A nanobody against a Micrococcales acyltransferase

The nanobody covered a patch of loops and short strands on an acyltransferase from Micrococcales, a surface where valines, prolines and exposed backbone lay among charged side chains. Every structure and outcome here reflects a computer model's view of the interface, and none was measured in a laboratory.

Target sequence: MEHRAPVFQNEGTIHFGDRAEFSGAEARSFIRAIGGAVIEVGNRSYMNSGVTLTAVERIVIGDDVKLGSFVAISDYGSHELFAGSGIVRAPVVIGNNVWIGRGSFVMPGVTIGDNSVIGAGSVVTKDIPANSVAFGSPARVTKTLPETSAPRR

Starting nanobody: DVQLQESGGGSVQAGGSLTLSCTASGLDVDSNAMGWYRQAPGKERELIATISSIGYPYYKDSVQGRFIITRDNTGDNTKSTVTLQMNRLKPEDTAVYYCNTFDQSSLTQTWGQGTRVTVSS

Predicted structure:
Amino acid sequence: MEHRAPVFQNEGTIHFGDRAEFSGAEARSFIRAIGGAVIEVGNRSYMNSGVTLTAVERIVIGDDVKLGSFVAISDYGSHELFAGSGIVRAPVVIGNNVWIGRGSFVMPGVTIGDNSVIGAGSVVTKDIPANSVAFGSPARVTKTLPETSAPRR
Amino acid sequence: DVQLQESGGGSVQAGGSLTLSCTASGLDVDSNAMGWYRQAPGKERELIATISSIGYPYYKDSVQGRFIITRDNTGDNTKSTVTLQMNRLKPEDTAVYYCNTFDQSSLTQTWGQGTRVTVSS
Repeated sequence: MEHRAPVFQNEGTIHFGDRAEFSGAEARSFIRAIGGAVIEVGNRSYMNSGVTLTAVERIVIGDDVKLGSFVAISDYGSHELFAGSGIVRAPVVIGNNVWIGRGSFVMPGVTIGDNSVIGAGSVVTKDIPANSVAFGSPARVTKTLPETSAPRR
Repeated sequence: DVQLQESGGGSVQAGGSLTLSCTASGLDVDSNAMGWYRQAPGKERELIATISSIGYPYYKDSVQGRFIITRDNTGDNTKSTVTLQMNRLKPEDTAVYYCNTFDQSSLTQTWGQGTRVTVSS
């Protein structure tokens, strides 16, 4: 049986917590830590097919996160926004129990708070508070979820 | 037009503590992350700690548990102060520390002038 494992380019640190899982059913995922960058993925988090994580500084993904197919997360821009501006480099932080819908993009410097849900096909350009539903291009918060009553670990 | 004012650097013996402060003005506090980078002699600038506009801190592994970043938005939506409490300092923490803001709306970074921290054995 053919196994479609993620492709790793690790020039830094790539760390996965316990029971992190991947699917390659539709396409292989790409996990790249460039130039000493760090990618951390917490316990029980799941990455569906074709997920791309590319870090030149740091991408931190918490516990119990679900990344839909073809989600792309990058902590840098590929080009200067204007001459002399420098290339954007800003860490990305995804909290615990976050669900990011299929085909969404998370831009450099974004933090997504715990328990939030990002709708499919979204472009996340700003921080998303905890316990929120956001979607769109650019993503906007459309609903607040009840805080979980489950004990924290 | 974001303006940064850093303070708090200096010299300390190993095991000591220092607190860095950076006040940013002229920013939208809801769209800005803030953080600290450092650059030791002969090395590239490295990220040490950040705190998002929604208050999530992040720390480089080498400072986790020793450094504490906090953020206070002082009742004016255009000003934010970030503080880095540095405990149990080691000689390898010797560097110039730079305050940084990242504005998510414009994708613009602003850097402070740097403040020197020297930790002697």

Residues are numbered sequentially along each chain, without an antibody numbering scheme. All substitutions were in the binder, and each design was built on and compared with the working design, meaning the best one up to that point.

The first design carried L107R in CDR3, where leucine had rested against target Leu81. Relative to the starting nanobody, it was predicted to favor complex formation, and it became the working design. The arginine lay against target Met107 and Pro108 and hydrogen-bonded to the backbone of Pro108 and Thr125. Its long, polar side chain probably helped by reaching carbonyl oxygens that leucine could not bond with.

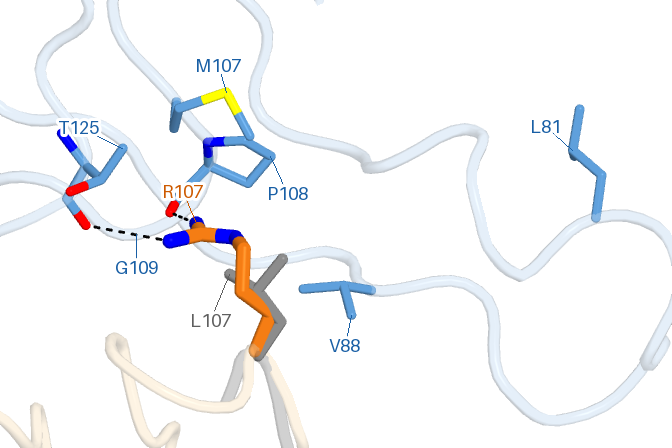
L107R near target Leu81, Met107, Pro108 and Thr125, with the old side chain gray, the new one orange and target residues blue. These views use one predicted model apiece and draw its polar contacts as dashes; some don't hold up in repeat predictions, and the text doesn't count them.

In I54L+Q104L, CDR2 Ile54 had touched target Thr111, Asp127 and Pro129, while CDR3 Gln104 had touched Lys126 and hydrogen-bonded to Gly109 and Asp127. Predicted affinity was greatly diminished. The model could not place the binder reliably. Altered branching at 54 or lost hydrogen bonds at 104 could have contributed.

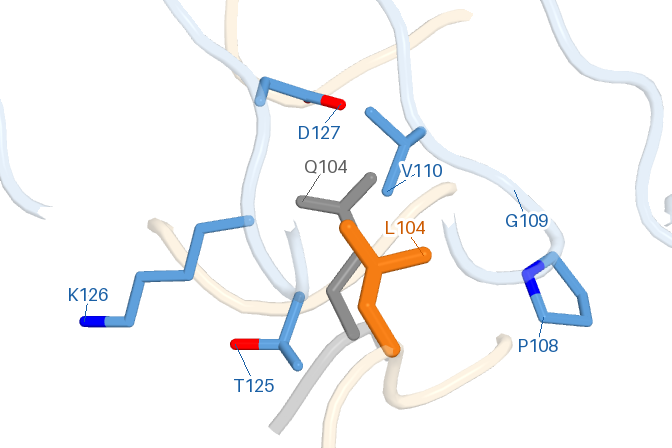
Q104L near target Gly109, Lys126 and Asp127.

S52Y+S53R+Y59W changed CDR2, where Ser52 had sat against target Thr111, Ser53 had bonded to Asp127 through backbone and side chain, and Tyr59 had grazed Arg58. Introducing these substitutions was expected to lower binding sharply. No dependable arrangement emerged, perhaps because the serine sites had little room for bulk.

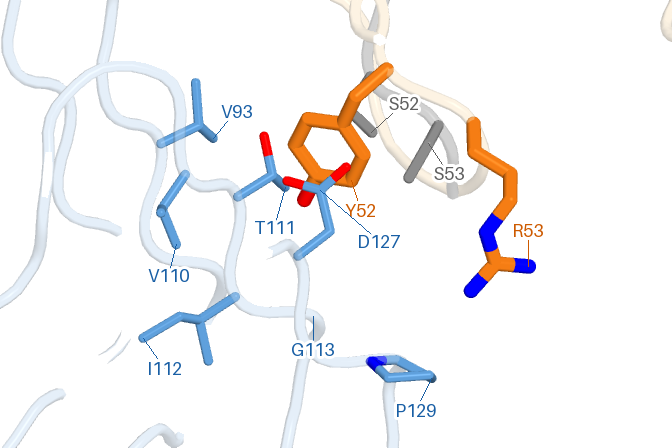
S52Y and S53R near target Thr111 and Asp127, with the variant laid onto the earlier pose.

Y56H+R107Y replaced the CDR2 tyrosine that lay across target Thr111, Gly113 and Asp114, and the arginine bonded to the backbone of Pro108 and Thr125. When the pair was introduced, modelled binding declined. His56 touched only Thr111, losing a backbone hydrogen bond to Asp114, and Tyr107 met Val88, Met107 and Pro108 without the arginine's bonds. Packing apparently did not make up for the polar contacts lost.

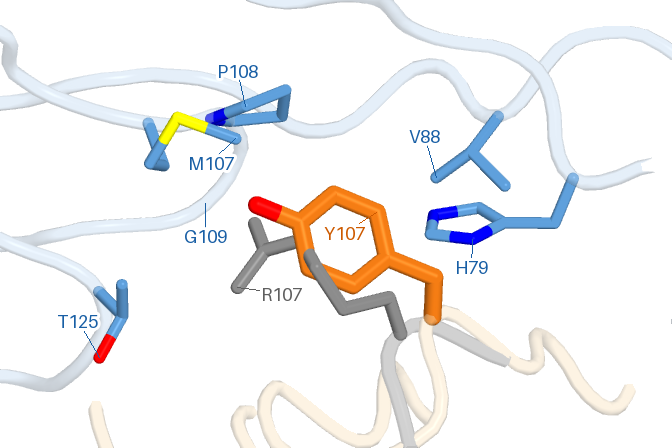
R107Y near target Val88, Met107, Pro108 and Thr125.

In S52R+Y58R, Ser52 had adjoined target Thr111, and CDR2 Tyr58 had lain against target Arg58 and Val60, hydrogen-bonding to the former. From what the model said, the pair likely diminished binding severely. The complex was left undefined. Crowding at 52 and a positive charge facing the target's arginine were both plausible causes.

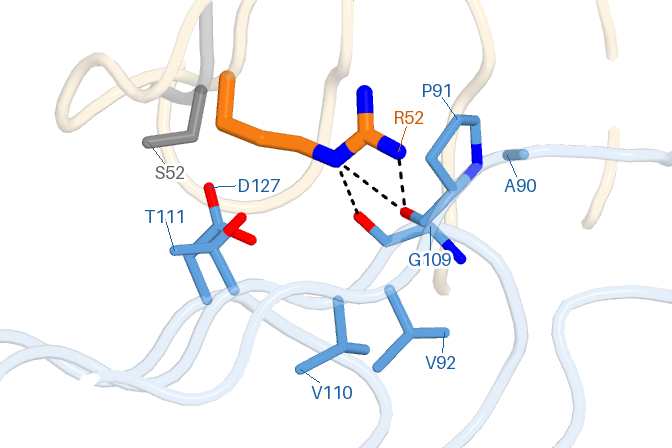
S52R near target Pro91, Val110 and Thr111.

S31E+R107L altered CDR1 Ser31, which had only brushed target Lys126, and removed the arginine bonded to Pro108 and Thr125. Versus the working design, this was predicted to be a much weaker binder. Glu31 formed a salt bridge with Lys126, but binder Ser105 lost its hydrogen bond to that lysine, and Leu107 returned to target Leu81. The new ion pair seemingly could not offset these losses.

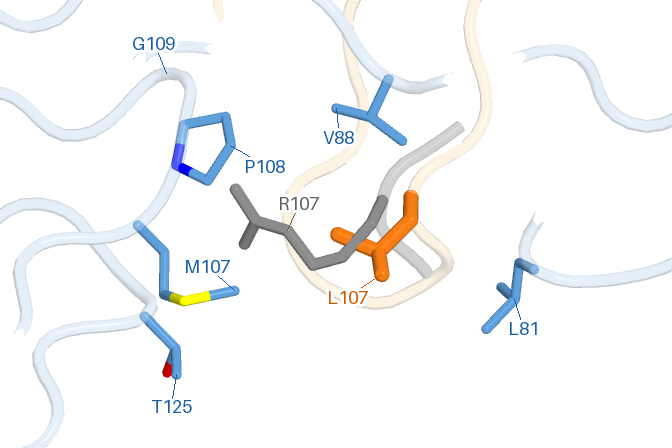
R107L near target Leu81, Pro108 and Thr125.

F102Y added a hydroxyl to a CDR3 ring that had nestled among target Val88, Ala90, Pro108 and Gly109. In the model, it seemed to disfavor complex formation. Tyrosine kept Val88 and Ala90 but left Pro108 and Gly109, while binder Gln109 gained contact with Val88. In these surroundings, the hydroxyl may have shifted the ring off part of its seat.

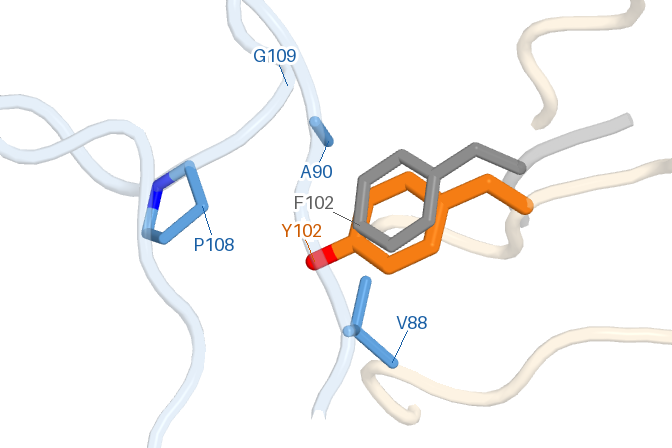
F102Y near target Val88, Ala90, Pro108 and Gly109.

In S53L+Y56K, the serine had bonded to target Asp127 and the tyrosine had spanned Thr111, Gly113 and Asp114. Computed affinity was diminished. Leu53 touched Asp127 and kept the backbone bond, but had no hydroxyl to offer. Lys56 reached only Thr111 and formed no salt bridge with Asp114, suggesting that opposite charge was a poor substitute for a well-placed ring.

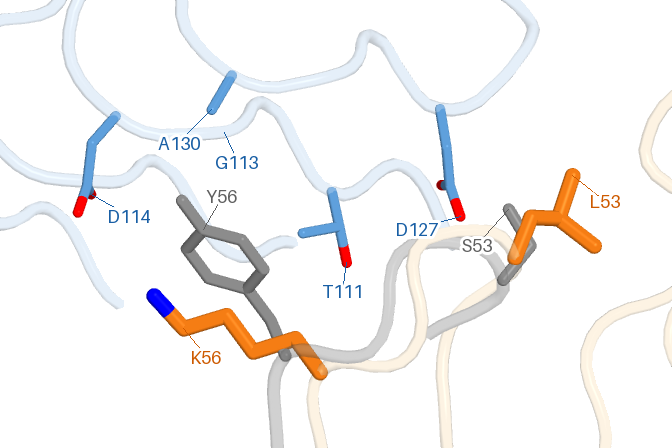
Y56K and S53L near target Thr111, Asp114 and Asp127.

S53P+Y58E+R107Q changed residues that had hydrogen-bonded, respectively, to target Asp127, Arg58, and the backbone of Pro108 and Thr125. Introducing it was predicted to lower binding greatly. The binder found no convincing position. Proline lacks both the backbone NH and the hydroxyl of serine, and glutamine is shorter than arginine, so several anchors may have gone together.

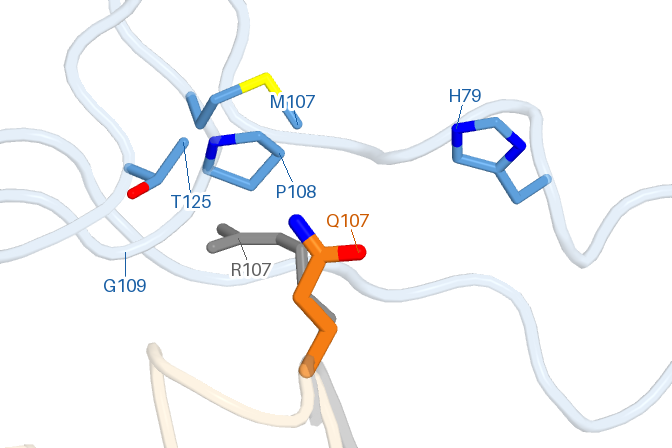
R107Q near target Pro108 and Thr125, with the variant laid onto the earlier pose.

S52L+I54M+Y56H replaced three residues gathered around target Thr111, with Ile54 also touching Asp127 and Pro129, and Tyr56 also touching Gly113 and Asp114. With these substitutions, predicted binding declined steeply. The modelled placement was too uncertain to interpret, although reshaping so much of CDR2 could have spoiled its fit.

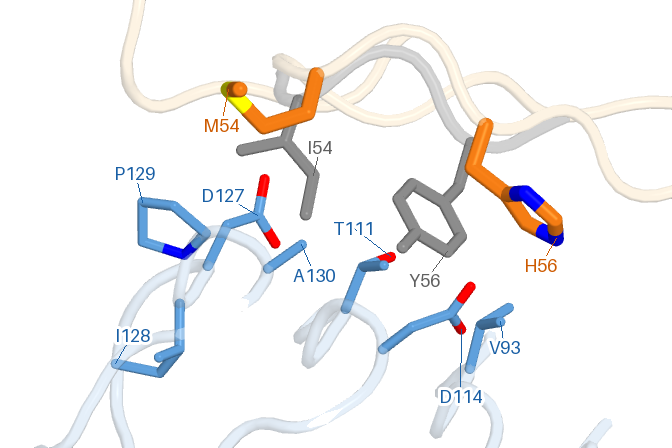
I54M and Y56H near target Thr111, Asp114 and Pro129, with the variant laid onto the earlier pose.

S53G+Y59S trimmed the serine bonded to target Asp127 and the tyrosine at the edge of Arg58. According to the model, this likely diminished binding. Gly53 scarcely met Asp127, Ser59 made no lasting contact, and binder Ile54 slipped off Pro129. Small size alone seemed insufficient at 53, where the hydroxyl may have steadied the loop.

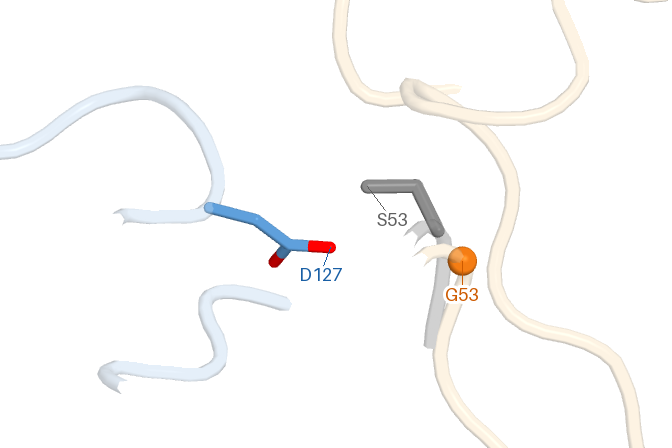
S53G beside target Asp127.

F102Y+Q104L combined substitutions at the ring that touched target Val88, Ala90, Pro108 and Gly109 and at the glutamine bonded to Gly109 and Asp127. The variant was predicted to be the stronger binder and became the working design. Tyr102 rested on Val88 and Ala90, and Leu104 on Gly109 and Lys126. Binder Tyr58 also gained contact with target Glu57, and Gln109 with Val88. Since F102Y alone had fared worse, leucine evidently helped in this setting, perhaps by covering the Gly109 surface that the ring had vacated. Its earlier poor showing may therefore have reflected its pairing with I54L.

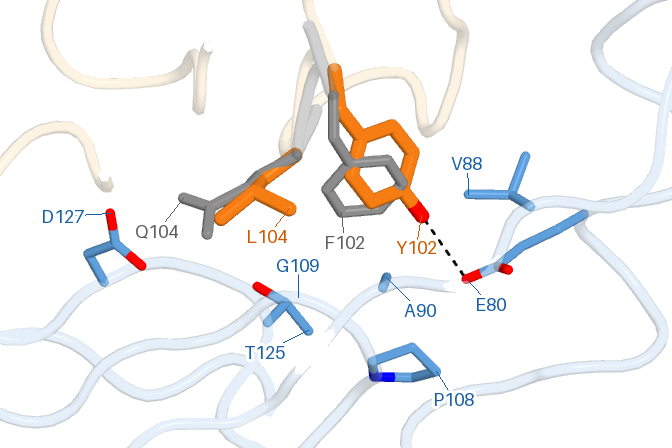
Q104L and F102Y near target Val88, Ala90, Gly109 and Asp127.

In S53G+Y56L+T108N, Ser53 had bonded to target Asp127, Tyr56 had touched Val93, Thr111 and Gly113 and bonded to Asp114, and CDR3 Thr108 had held no stable contact. The combination seemed to disfavor the modelled complex strongly. No trustworthy structure resulted, possibly because CDR2 lost the hydroxyls facing both aspartates.

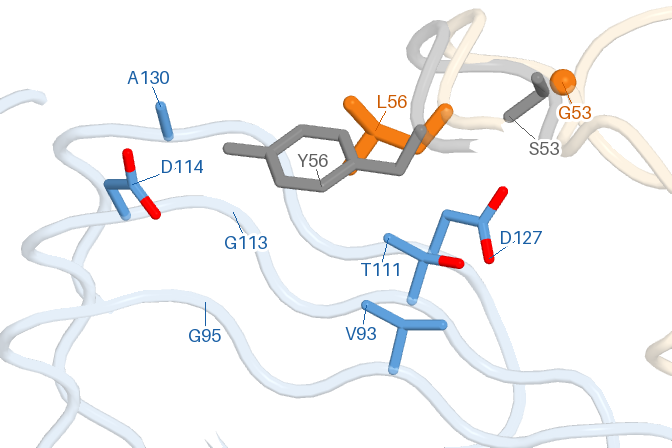
Y56L and S53G near target Thr111, Asp114 and Asp127.

Y58K+L104I replaced the tyrosine now lying against target Glu57, Arg58 and Pro91, and the leucine covering Gly109 and Lys126. Predicted affinity fell far below that of the working design. The binder's position was unresolved. Lysine may have been repelled by target Arg58, or isoleucine's branch near the backbone may have fitted poorly.

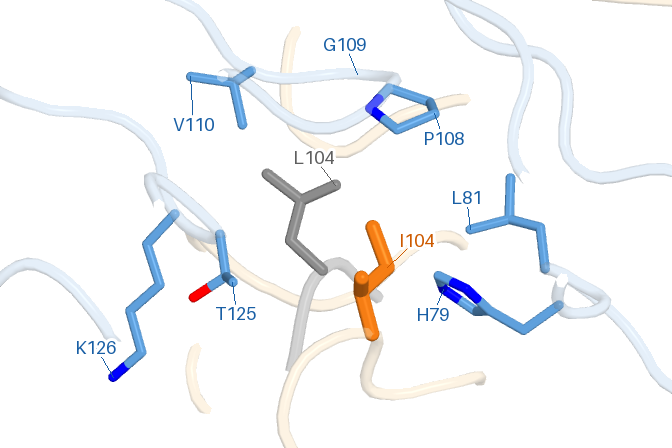
L104I near target Gly109 and Lys126.

In S53I+Y102R+R107D, Ser53 had bonded to target Asp127 and Tyr102 had covered Val88 and Ala90. Arg107 had kept its backbone bonds and, in this working design, formed a salt bridge with target Glu80. Introducing the three was expected to lower binding markedly. The model offered no credible complex. Each substitution looked mismatched, with a hydroxyl removed, a charge set on a nonpolar patch, and an acid put near Glu80.

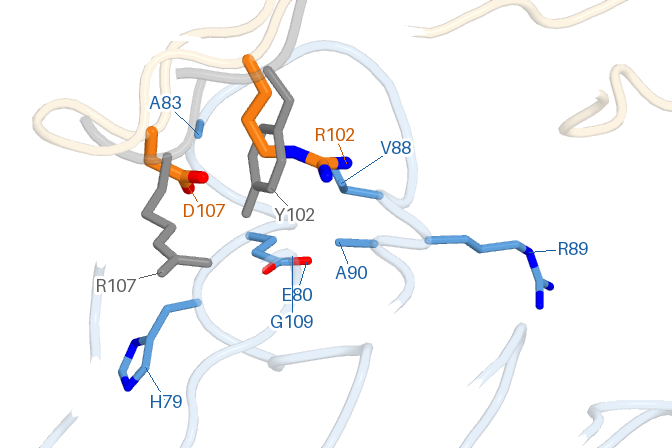
R107D and Y102R near target Glu80, Val88 and Ala90, with the variant laid onto the earlier pose.

S31D+Y58M+S105D changed Ser31, which had skimmed target Lys126, CDR3 Ser105, which had hydrogen-bonded to it, and Tyr58, which had bonded to Glu57 and touched Arg58 and Pro91. When these were introduced, predicted binding improved, giving a new working design. Both aspartates formed salt bridges with Lys126, and Met58 lay along target Arg58, Pro91 and Val93. Binder Tyr102 gained contact with Gly109, although Lys60 lost a salt bridge to target Glu57 and Asp61 came close to the like-charged Glu40. Charge pairing and flexible nonpolar packing probably outweighed those costs, but no substitution could be credited alone.

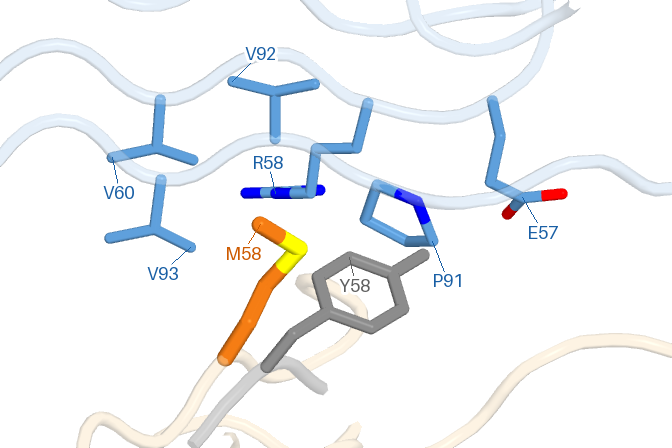
Y58M near target Glu57, Arg58, Pro91 and Val93.

Q109N shortened the CDR3 glutamine that rested on target Val88. From what the model said, it likely diminished binding greatly. Asparagine only grazed Phe82 and Val88. The missing methylene presumably cost reach, though that small change in contact did not fully explain so large a drop.

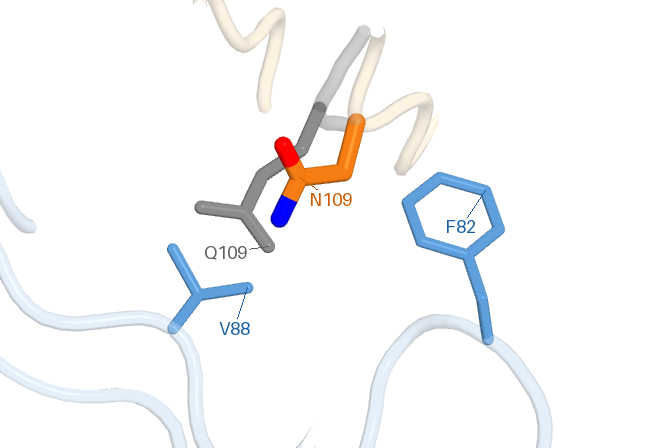
Q109N near target Phe82 and Val88, with the old binder laid onto the new pose.

In S52D+Y59H+R107L, Ser52 had touched target Thr111, Tyr59 had brushed Arg58, and Arg107 had lain on Met107 while bonding to Pro108 and Thr125. The variant was predicted to be a far weaker binder and could not be positioned with confidence. Losing the arginine again was a likely factor, and Asp52 may have brought negative charge too near target Asp127.

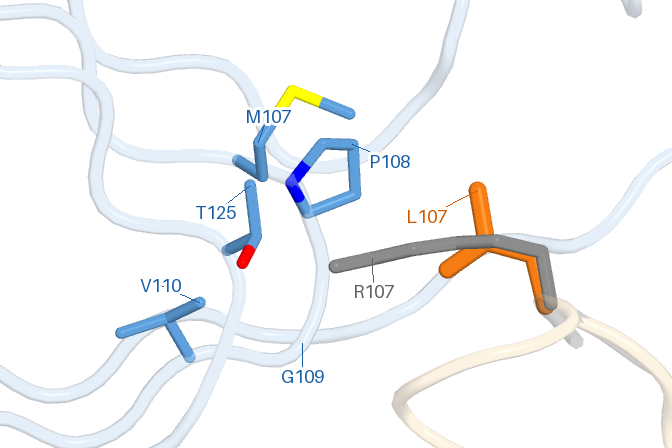
R107L near target Met107, Pro108 and Thr125, with the variant laid onto the earlier pose.

The best design overall carried S31D+Y58M+F102Y+Q104L+S105D+L107R. Its interface was modelled with confidence, and its predicted binding was far better than that of the starting nanobody.

Final sequence: DVQLQESGGGSVQAGGSLTLSCTASGLDVDDNAMGWYRQAPGKERELIATISSIGYPMYKDSVQGRFIITRDNTGDNTKSTVTLQMNRLKPEDTAVYYCNTYDLDSRTQTWGQGTRVTVSS

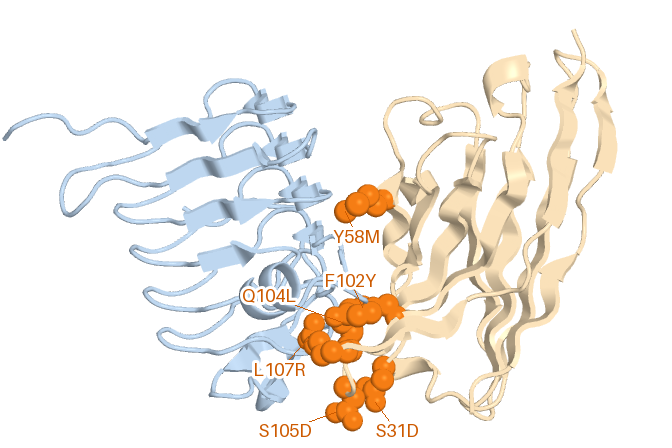
The whole final complex, with the target pale blue, the binder pale orange and the side chains that differ from the start as orange spheres.

On this target, the predictions favored a CDR3 with arginine at 107 to reach the backbone of target Pro108 and Thr125, a full-length glutamine at 109 against Val88, and tyrosine at 102 paired with leucine at 104 over Val88, Ala90 and Gly109. They also favored, as a set, aspartates at 31 and 105 around target Lys126 and methionine at 58 along Arg58, Pro91 and Val93. In CDR2, the preferred residues were a small serine at 52 and isoleucine at 54 against target Thr111, serine at 53 for Asp127, and tyrosine at 56 for Asp114. The predictions argued against shortening 109, replacing Arg107, or using Tyr102 without Leu104. Bulk at 52, loss of the hydroxyl at 53 or the ring at 56, and either charge at 58 also looked best avoided, although these were only ever tried in combination with other substitutions.